# Mutational analysis of a nanobody designed against FlgB

The target was FlgB, a flagellar basal body rod protein from Candidatus Melainabacteria; the sequence used may represent a single domain.

Target sequence: MDILNKRSMEIASLAMDGLAIRHKAISSNIANSESPDYRRVTVDFEGQLRRIIDTDNRHEQNMLENMDKEDATPYKAGKNDLNYRDFKPEIAMSEGASGVNNVNIETEMADLAKTGIMYDALATLQQKAFQGMKEVIERGGRG

Starting nanobody (VHH) sequence: QVQLVESGGGLVQPGRSLRLSCAASGYTFSIRSMAWYRQAPGKQRELVASIYILGTAIYADSVKGRFTISRDNGKNTVYLQMNSLKPEDTAVYYCNVQYSDYWGQGTQVTVSS

This is the structural model for those sequences.
Amino acid sequence: MDILNKRSMEIASLAMDGLAIRHKAISSNIANSESPDYRRVTVDFEGQLRRIIDTDNRHEQNMLENMDKEDATPYKAGKNDLNYRDFKPEIAMSEGASGVNNVNIETEMADLAKTGIMYDALATLQQKAFQGMKEVIERGGRG
Amino acid sequence: QVQLVESGGGLVQPGRSLRLSCAASGYTFSIRSMAWYRQAPGKQRELVASIYILGTAIYADSVKGRFTISRDNGKNTVYLQMNSLKPEDTAVYYCNVQYSDYWGQGTQVTVSS
């Protein structure tokens, strides 16, 4: 299994964590759809995944640019860097509805289904990627 | 800041069971997937099992059907139930926030006659 496939498995695992939290947030929106003081919540994590990918790319570029140099320049962390360990999906309350519960139950139910479908697809891919790595090793060993 | 503490290891006879626990502090357990790894002397650390927030579990083939990973988010704890233990399960077992630098110090499991 190559480096790109391993990186994809790591990002998918973080996405599953984010989708799980979003799934719980949407369930809460549905459960509170008739509560007058309730504010709809959203979960933002895709931006963090993009930042993690960009951070990894900057590390790789720094390594590549320093391969031919006699004194390697250490990587300097940027302001937008985000490492895998720092991944933390963020819950935000909607402020758009003035004095009114802004939950649309039909939209939330559709979003719940979409979130669940995406989660299940990623879980299946994770299980297949793990099995695919094993199958390549066994076939190489058999001959 | 973040600490993971494993417990429940020990010396047991083949065919017996152990239950490992990993308690987290300084961290909200419910927002990340968790994993158990193990490392036998002279070998590389290997994934044993992982558990995702919604309950998806992935197991190494060598432990599938014998080990069960679970989590209790109310106690910030992940568990590894290890049944039908074999000598090849002998290793230091580590708890990990999956794909992070957060590791426990490990708990020794020794399966011997």

The site on FlgB comprised helical residues from Glu10 to Lys24 and from Tyr119 to Lys134, together with Tyr84 to Asp86 and the adjoining loop, Phe87 to Pro89. Numbering is sequential along each chain and follows no antibody scheme. All structures and outcomes below are computed predictions, and none was checked by experiment. Each step mutated the incumbent, the best design up to that point, and was compared with it.

## Step 1: Tyr52Gly and Leu54Phe

The CDR2 pair Tyr52Gly and Leu54Phe was predicted to be strongly deleterious. Tyr52 had hydrogen-bonded to target Ser13 and Gln126 and rested against Met16, while Leu54 had touched target Ala20 and Tyr119. The variant could not be placed reliably on FlgB. Loss of the tyrosine ring or crowding by phenylalanine could each have been responsible.

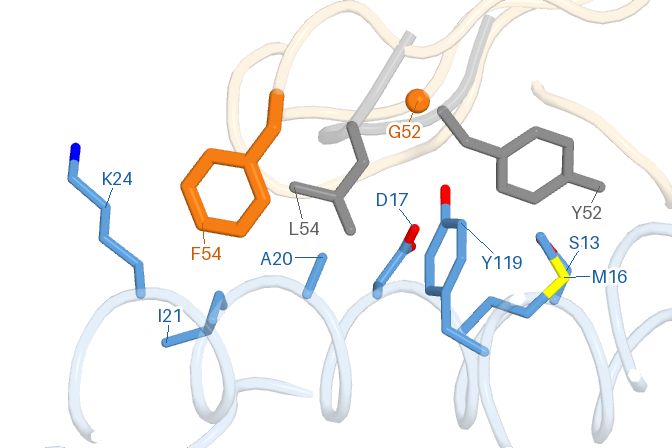
Leu54Phe and Tyr52Gly near target Ser13, Met16, Ala20 and Tyr119, with old side chains in gray, new ones in orange and target residues in blue. Here and below, any dashes link polar atoms that lie close in one sampled model; the description keeps to bonds found in a majority of the models.

## Step 2: Thr28Ile

Thr28Ile, in CDR1, was predicted to be beneficial and was carried forward. Neither side chain touched FlgB consistently. Elsewhere, binder Tyr27 gained contact with target Lys88 and binder Ile31 with Pro89, while binder Asp101 stopped packing against target Arg85. The benefit may have been indirect, arising from how CDR1 sat.

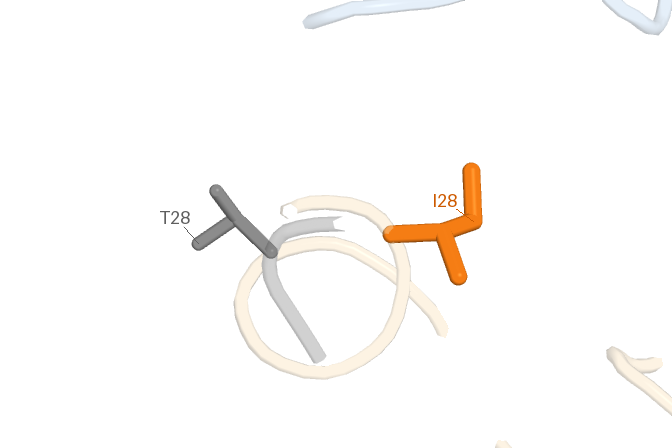
Thr28Ile, with no target residue near enough to be drawn.

## Step 3: Ser33Arg

A strongly deleterious effect was predicted for Ser33Arg in CDR1. Serine had hydrogen-bonded to target Asp17 through both its backbone and its hydroxyl; with arginine, no dependable binding pose emerged. Although arginine complements aspartate in charge, this position probably needed a short hydrogen-bond donor.

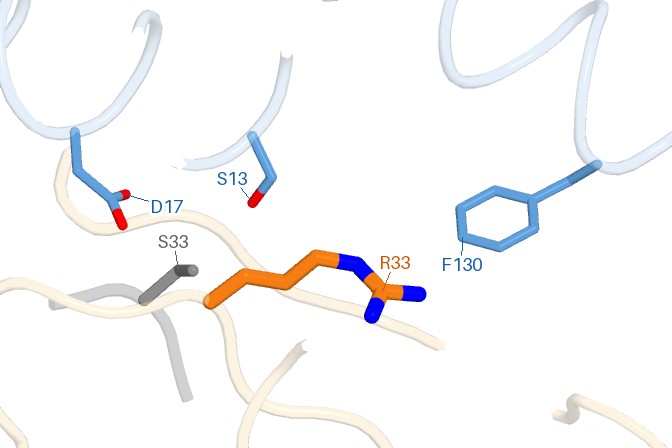
Ser33Arg beside target Ser13, Asp17 and Phe130.

## Step 4: Tyr99Arg and Asp101Ser

Together, the CDR3 mutations Tyr99Arg and Asp101Ser were predicted to be strongly deleterious. Arg99 kept the tyrosine's contacts with target Glu10 and Ser13 and added a salt bridge to Glu10. Position 101 only grazed target Arg85 before and after. These contacts did not explain the decline, but a new salt bridge evidently did not guarantee improvement.

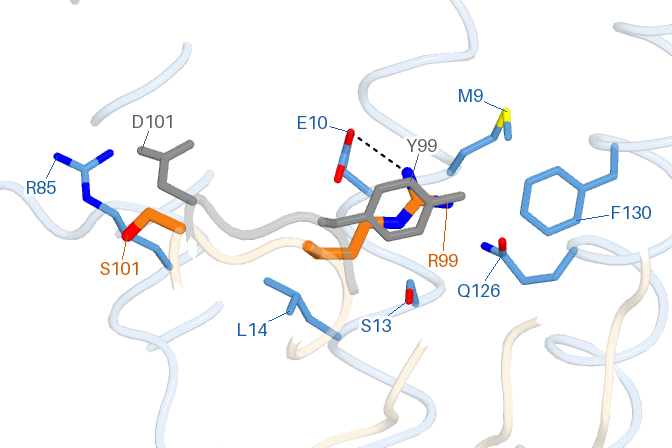
Tyr99Arg and Asp101Ser with target residues including Glu10, Ser13 and Arg85.

## Step 5: Tyr27His and Ile31Tyr

Tyr27His with Ile31Tyr, both in CDR1, was predicted to be beneficial, and the variant became the incumbent. His27 gave up the contact with target Lys88, whereas Tyr31 covered target Ile21, Lys88 and Pro89 as isoleucine had. Binder Arg32 gained hydrogen bonds to the backbone of target Arg85 and Phe87 and lay against Phe87. The aromatic ring may have helped seat CDR1 along this stretch, although the mutations were not separated.

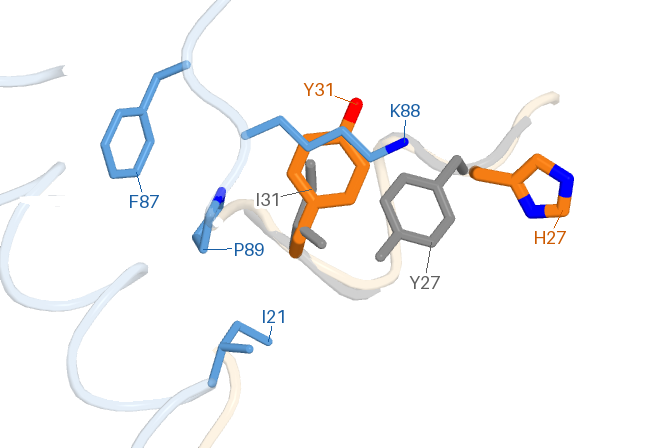
Ile31Tyr and Tyr27His near target Ile21, Phe87, Lys88 and Pro89.

## Step 6: His27Trp

His27Trp was predicted to be neutral, so histidine stayed. Tryptophan reached target Lys88, which histidine had not steadily touched. Binder Tyr31 also gained contact with target Ile91, and binder Tyr52 a hydrogen bond to Gln126. The added contacts brought no clear advantage, suggesting that position 27 was peripheral.

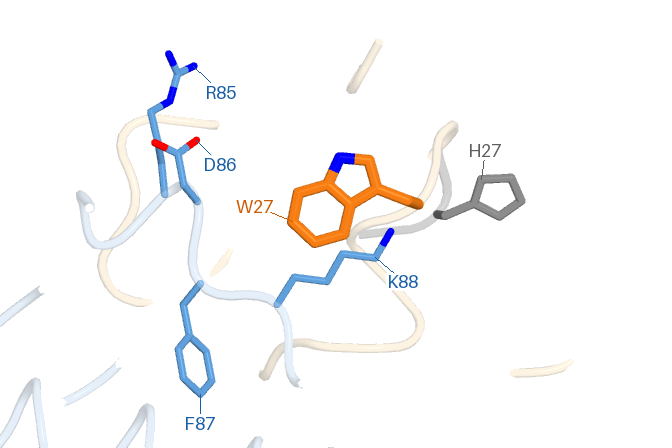
His27Trp alongside target Arg85, Asp86, Phe87 and Lys88.

## Step 7: Tyr31Thr

The single mutation Tyr31Thr was predicted to be strongly deleterious. Threonine still touched target Ile21 but no longer Lys88 or Pro89. Binder Arg32 lost its hydrogen bond to the backbone of target Arg85, and binder Asp101 its packing against that residue. Threonine was probably too small to span the helix and the loop.

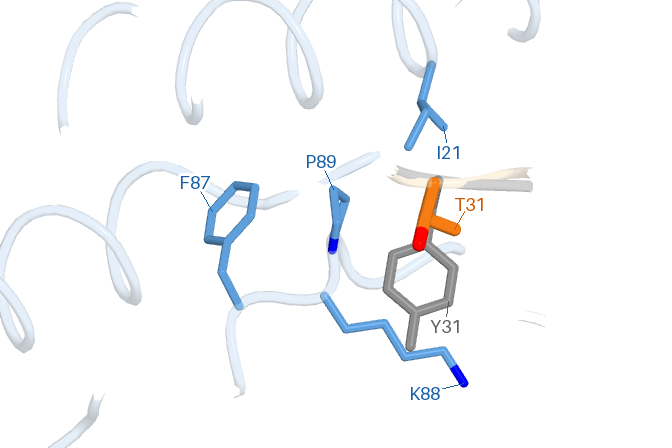
Tyr31Thr facing target Ile21, Phe87, Lys88 and Pro89.

## Step 8: Ile28Lys and Tyr31Arg

Combining Ile28Lys with Tyr31Arg in CDR1 was predicted to be strongly deleterious. Lys28 lost isoleucine's marginal contact with target Arg85, and Arg31 retained only Ile21. Binder Arg32 let go of the target Arg85 backbone and of Phe87, and binder Ser100 of Arg85. Added positive charge near target Arg85 and Lys88 may have been unfavorable, though neither mutation could be blamed alone.

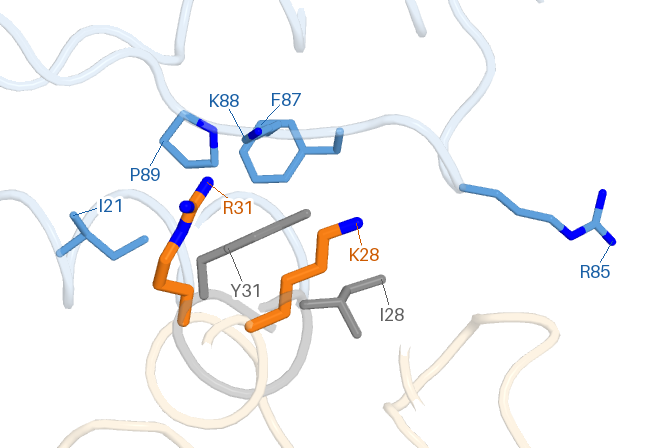
Tyr31Arg and Ile28Lys near target Ile21, Arg85, Lys88 and Pro89.

## Step 9: Thr56Tyr and Tyr59Ile

The prediction for Thr56Tyr with Tyr59Ile, in CDR2, was deleterious. Thr56 had hydrogen-bonded to target Tyr119; tyrosine instead lay against Ala123 and hydrogen-bonded to its backbone and to Gln127. Position 59 remained in marginal contact with target Phe130, while binder Ile58 lost Gln127. The larger residue at 56 may have displaced useful contacts, but Tyr59Ile could also have contributed.

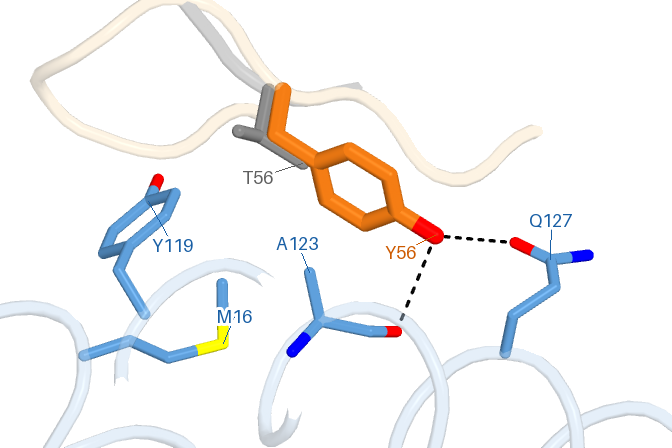
Thr56Tyr among target Met16, Tyr119, Ala123 and Gln127.

## Step 10: Ser33Arg and Asp101Tyr

Ser33Arg in CDR1 with Asp101Tyr in CDR3 was predicted to be strongly deleterious. The pose shifted, and Arg33 kept only the backbone hydrogen bond to target Asp17. Tyr101 touched target Tyr84, replacing the aspartate's salt bridge to Arg85. Binder Arg32 met target Leu14 but lost its salt bridge to Asp17; binder Ile53 also left Asp17, and binder Gln98 left Ser13. Given step 3, Ser33Arg alone could have accounted for the decline.

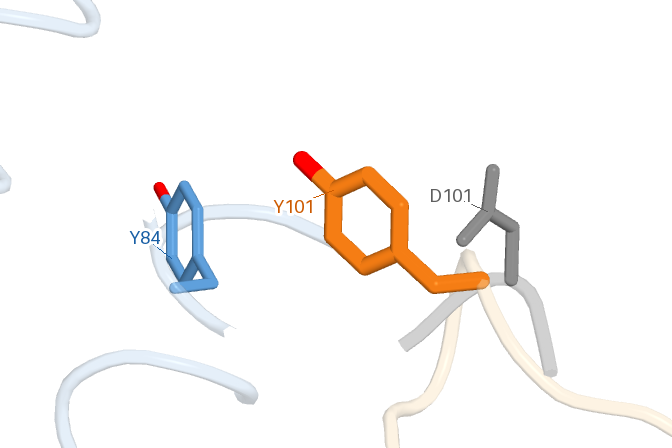
Asp101Tyr beside target Tyr84, with the old binder superimposed on the new pose.

## Step 11: Ser30Arg and Leu54Pro

Ser30Arg in CDR1 and Leu54Pro in CDR2 were jointly predicted to be strongly deleterious. Ser30 had only brushed target Ile21, whereas Leu54 had nestled against Ala20, His23 and Tyr119. No credible complex was obtained. Proline may have distorted CDR2 and removed this packing, although its effect was not isolated.

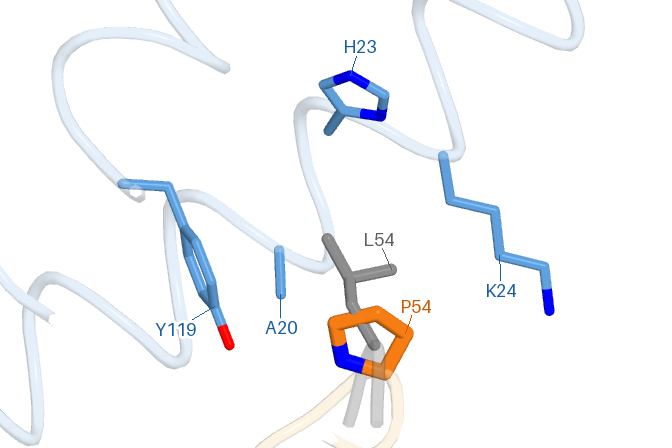
Leu54Pro near target Ala20, His23, Lys24 and Tyr119.

## Step 12: Tyr31Asp

Tyr31Asp was predicted to be strongly deleterious. Aspartate touched target Ile21 but lost Pro89 and even the oppositely charged Lys88. Binder Arg32 lost its packing against target Phe87, although binder Tyr52 gained a hydrogen bond to Gln126. With the threonine and arginine variants, this suggested that position 31 needed hydrophobic bulk more than either charge.

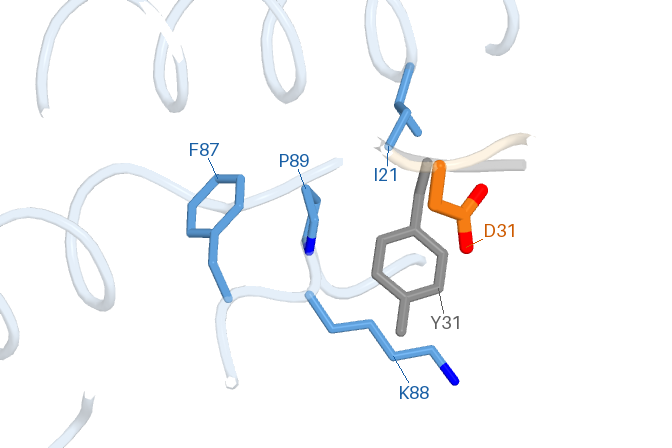
Tyr31Asp with target Ile21, Phe87, Lys88 and Pro89.

## Step 13: Tyr102Asn

In CDR3, Tyr102Asn was predicted to be deleterious. Tyrosine had lain against target Arg85 and hydrogen-bonded to it, while asparagine made no lasting contact. Binder Tyr99 gained target Met9, but binder Arg32 lost its hold on Phe87 and the Arg85 backbone. Aromatic rings pair well with arginine, and this one may have steadied the neighboring contacts.

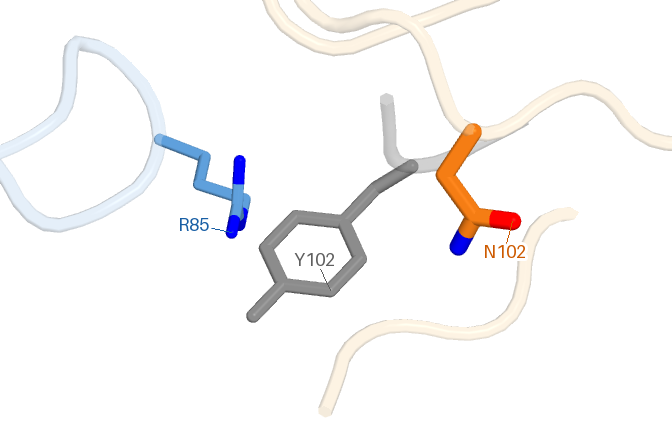
Tyr102Asn next to target Arg85.

## Step 14: Ile58Val

A neutral effect was predicted for Ile58Val in CDR2, and it was not retained. Isoleucine had touched target Gln126 and Gln127; valine touched Gln127 and Phe130. This part of the helix appeared to tolerate a smaller aliphatic side chain.

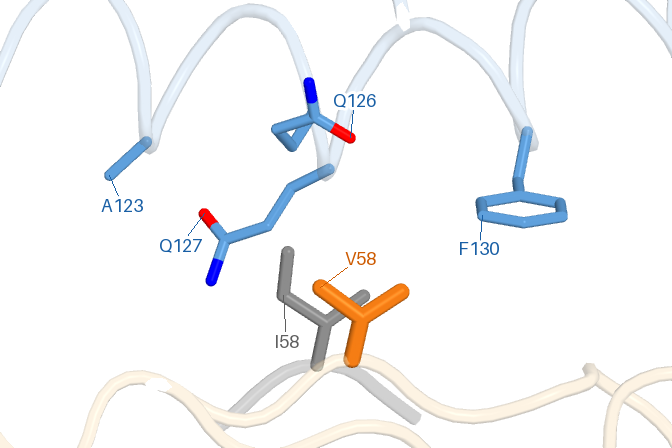
Ile58Val against target Ala123, Gln126, Gln127 and Phe130.

## Step 15: Tyr52Leu and Gln98Thr

Pairing Tyr52Leu in CDR2 with Gln98Thr in CDR3 was predicted to be strongly deleterious. Both original residues had hydrogen-bonded to target Ser13, and Tyr52 had also covered Met16. The variant's position on FlgB was uncertain. Leucine lacks a hydroxyl and threonine is shorter than glutamine, so Ser13 may have been left without partners.

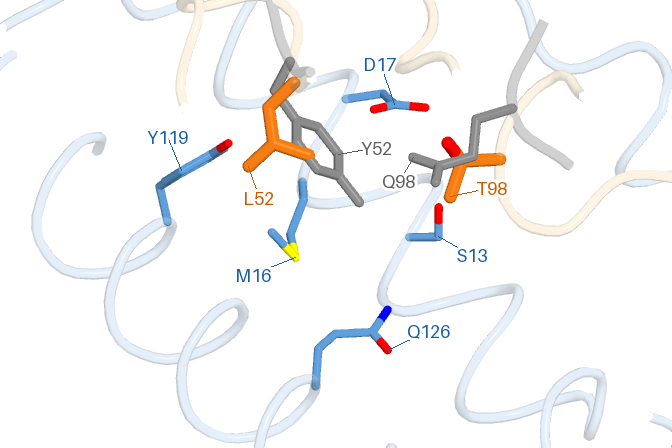
Tyr52Leu and Gln98Thr around target Ser13, Met16, Asp17 and Gln126.

## Step 16: Arg32Tyr and Tyr99Arg

Arg32Tyr in CDR1 with Tyr99Arg in CDR3 was predicted to be strongly deleterious. Arg32 had linked target Asp17, through a salt bridge, to the backbone of Tyr84, Arg85 and Phe87; Tyr99 had touched target Glu10 and Ser13. No reliable pose was found. Tyrosine could hardly reproduce the arginine's network, but Tyr99Arg had also featured in the deleterious pair of step 4.

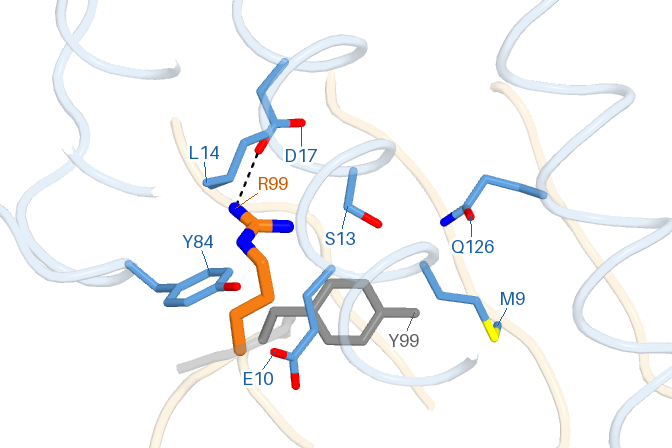
Tyr99Arg near target Glu10, Ser13, Leu14 and Tyr84.

## Step 17: Arg32Met and Asp101Ser

For Arg32Met with Asp101Ser, the predicted effect was strongly deleterious. The pair removed the side chains that had formed salt bridges with target Asp17 and Arg85, respectively, and the variant did not settle convincingly on FlgB. Methionine offers length without arginine's charge or hydrogen-bond donors, a plausible cause, though not separable from Asp101Ser.

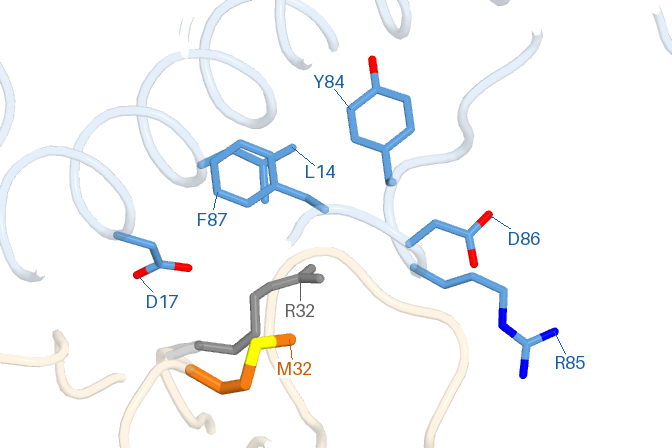
Arg32Met near target Asp17, Tyr84, Arg85 and Phe87, with the variant superimposed on the earlier design's pose.

## Step 18: Ile58Leu and Tyr99Val

Ile58Leu in CDR2 with Tyr99Val in CDR3 was predicted to be beneficial and was adopted. Leu58 preserved the contacts with target Gln126 and Gln127. Val99 kept target Glu10 and exchanged Ser13 for Leu14 and Tyr84. A compact nonpolar residue may have suited these hydrophobic neighbors, although neither mutation was tested alone.

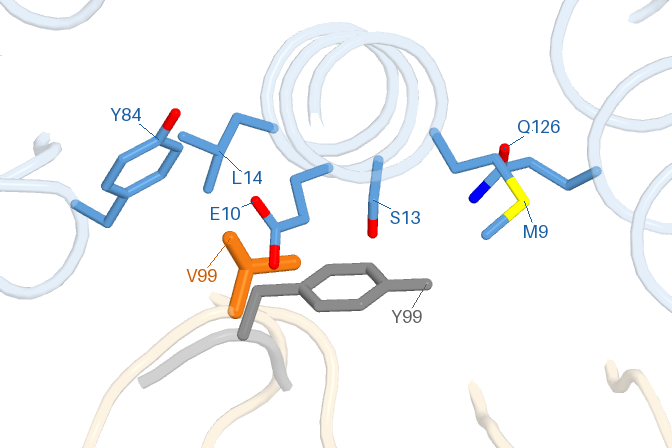
Tyr99Val among target Glu10, Ser13, Leu14 and Tyr84.

## Final design and requirements of the site

The best design carried Tyr27His, Thr28Ile, Ile31Tyr, Ile58Leu and Tyr99Val. It was predicted to be far better than the starting nanobody, with a confidently modelled interface.

Final sequence: QVQLVESGGGLVQPGRSLRLSCAASGHIFSYRSMAWYRQAPGKQRELVASIYILGTALYADSVKGRFTISRDNGKNTVYLQMNSLKPEDTAVYYCNVQVSDYWGQGTQVTVSS

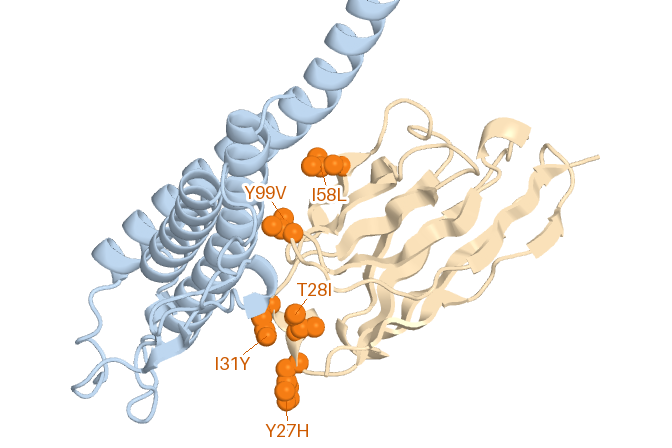
The final complex, with FlgB in pale blue, the nanobody in pale orange and side chains that differ from the start as orange spheres.

The predictions favored a CDR1 with hydrophobic bulk at position 31, here tyrosine, spanning target Ile21, Lys88 and Pro89. They also favored arginine at 32, linking target Asp17 to the backbone around Arg85, and a small serine at 33 bonded to Asp17. Isoleucine was preferred to threonine at 28, while 27 accepted histidine or tryptophan.

Along the target helices, the favored design presented Tyr52 and Gln98 to Ser13, aliphatic Ile53 and Leu54 to the surface around Ala20, and Thr56 to Tyr119. Aliphatic residues suited binder positions 58 and 99, and binder Asp101 and Tyr102 engaged target Arg85. Much of this evidence came from paired mutations, and Ile53 was never varied.

The predictions most directly disfavored threonine or aspartate at binder position 31, arginine at 33 and asparagine at 102. Every variant that replaced Arg32, Tyr52, Leu54 or Asp101, or put arginine at 99, also fared much worse, though always alongside another mutation.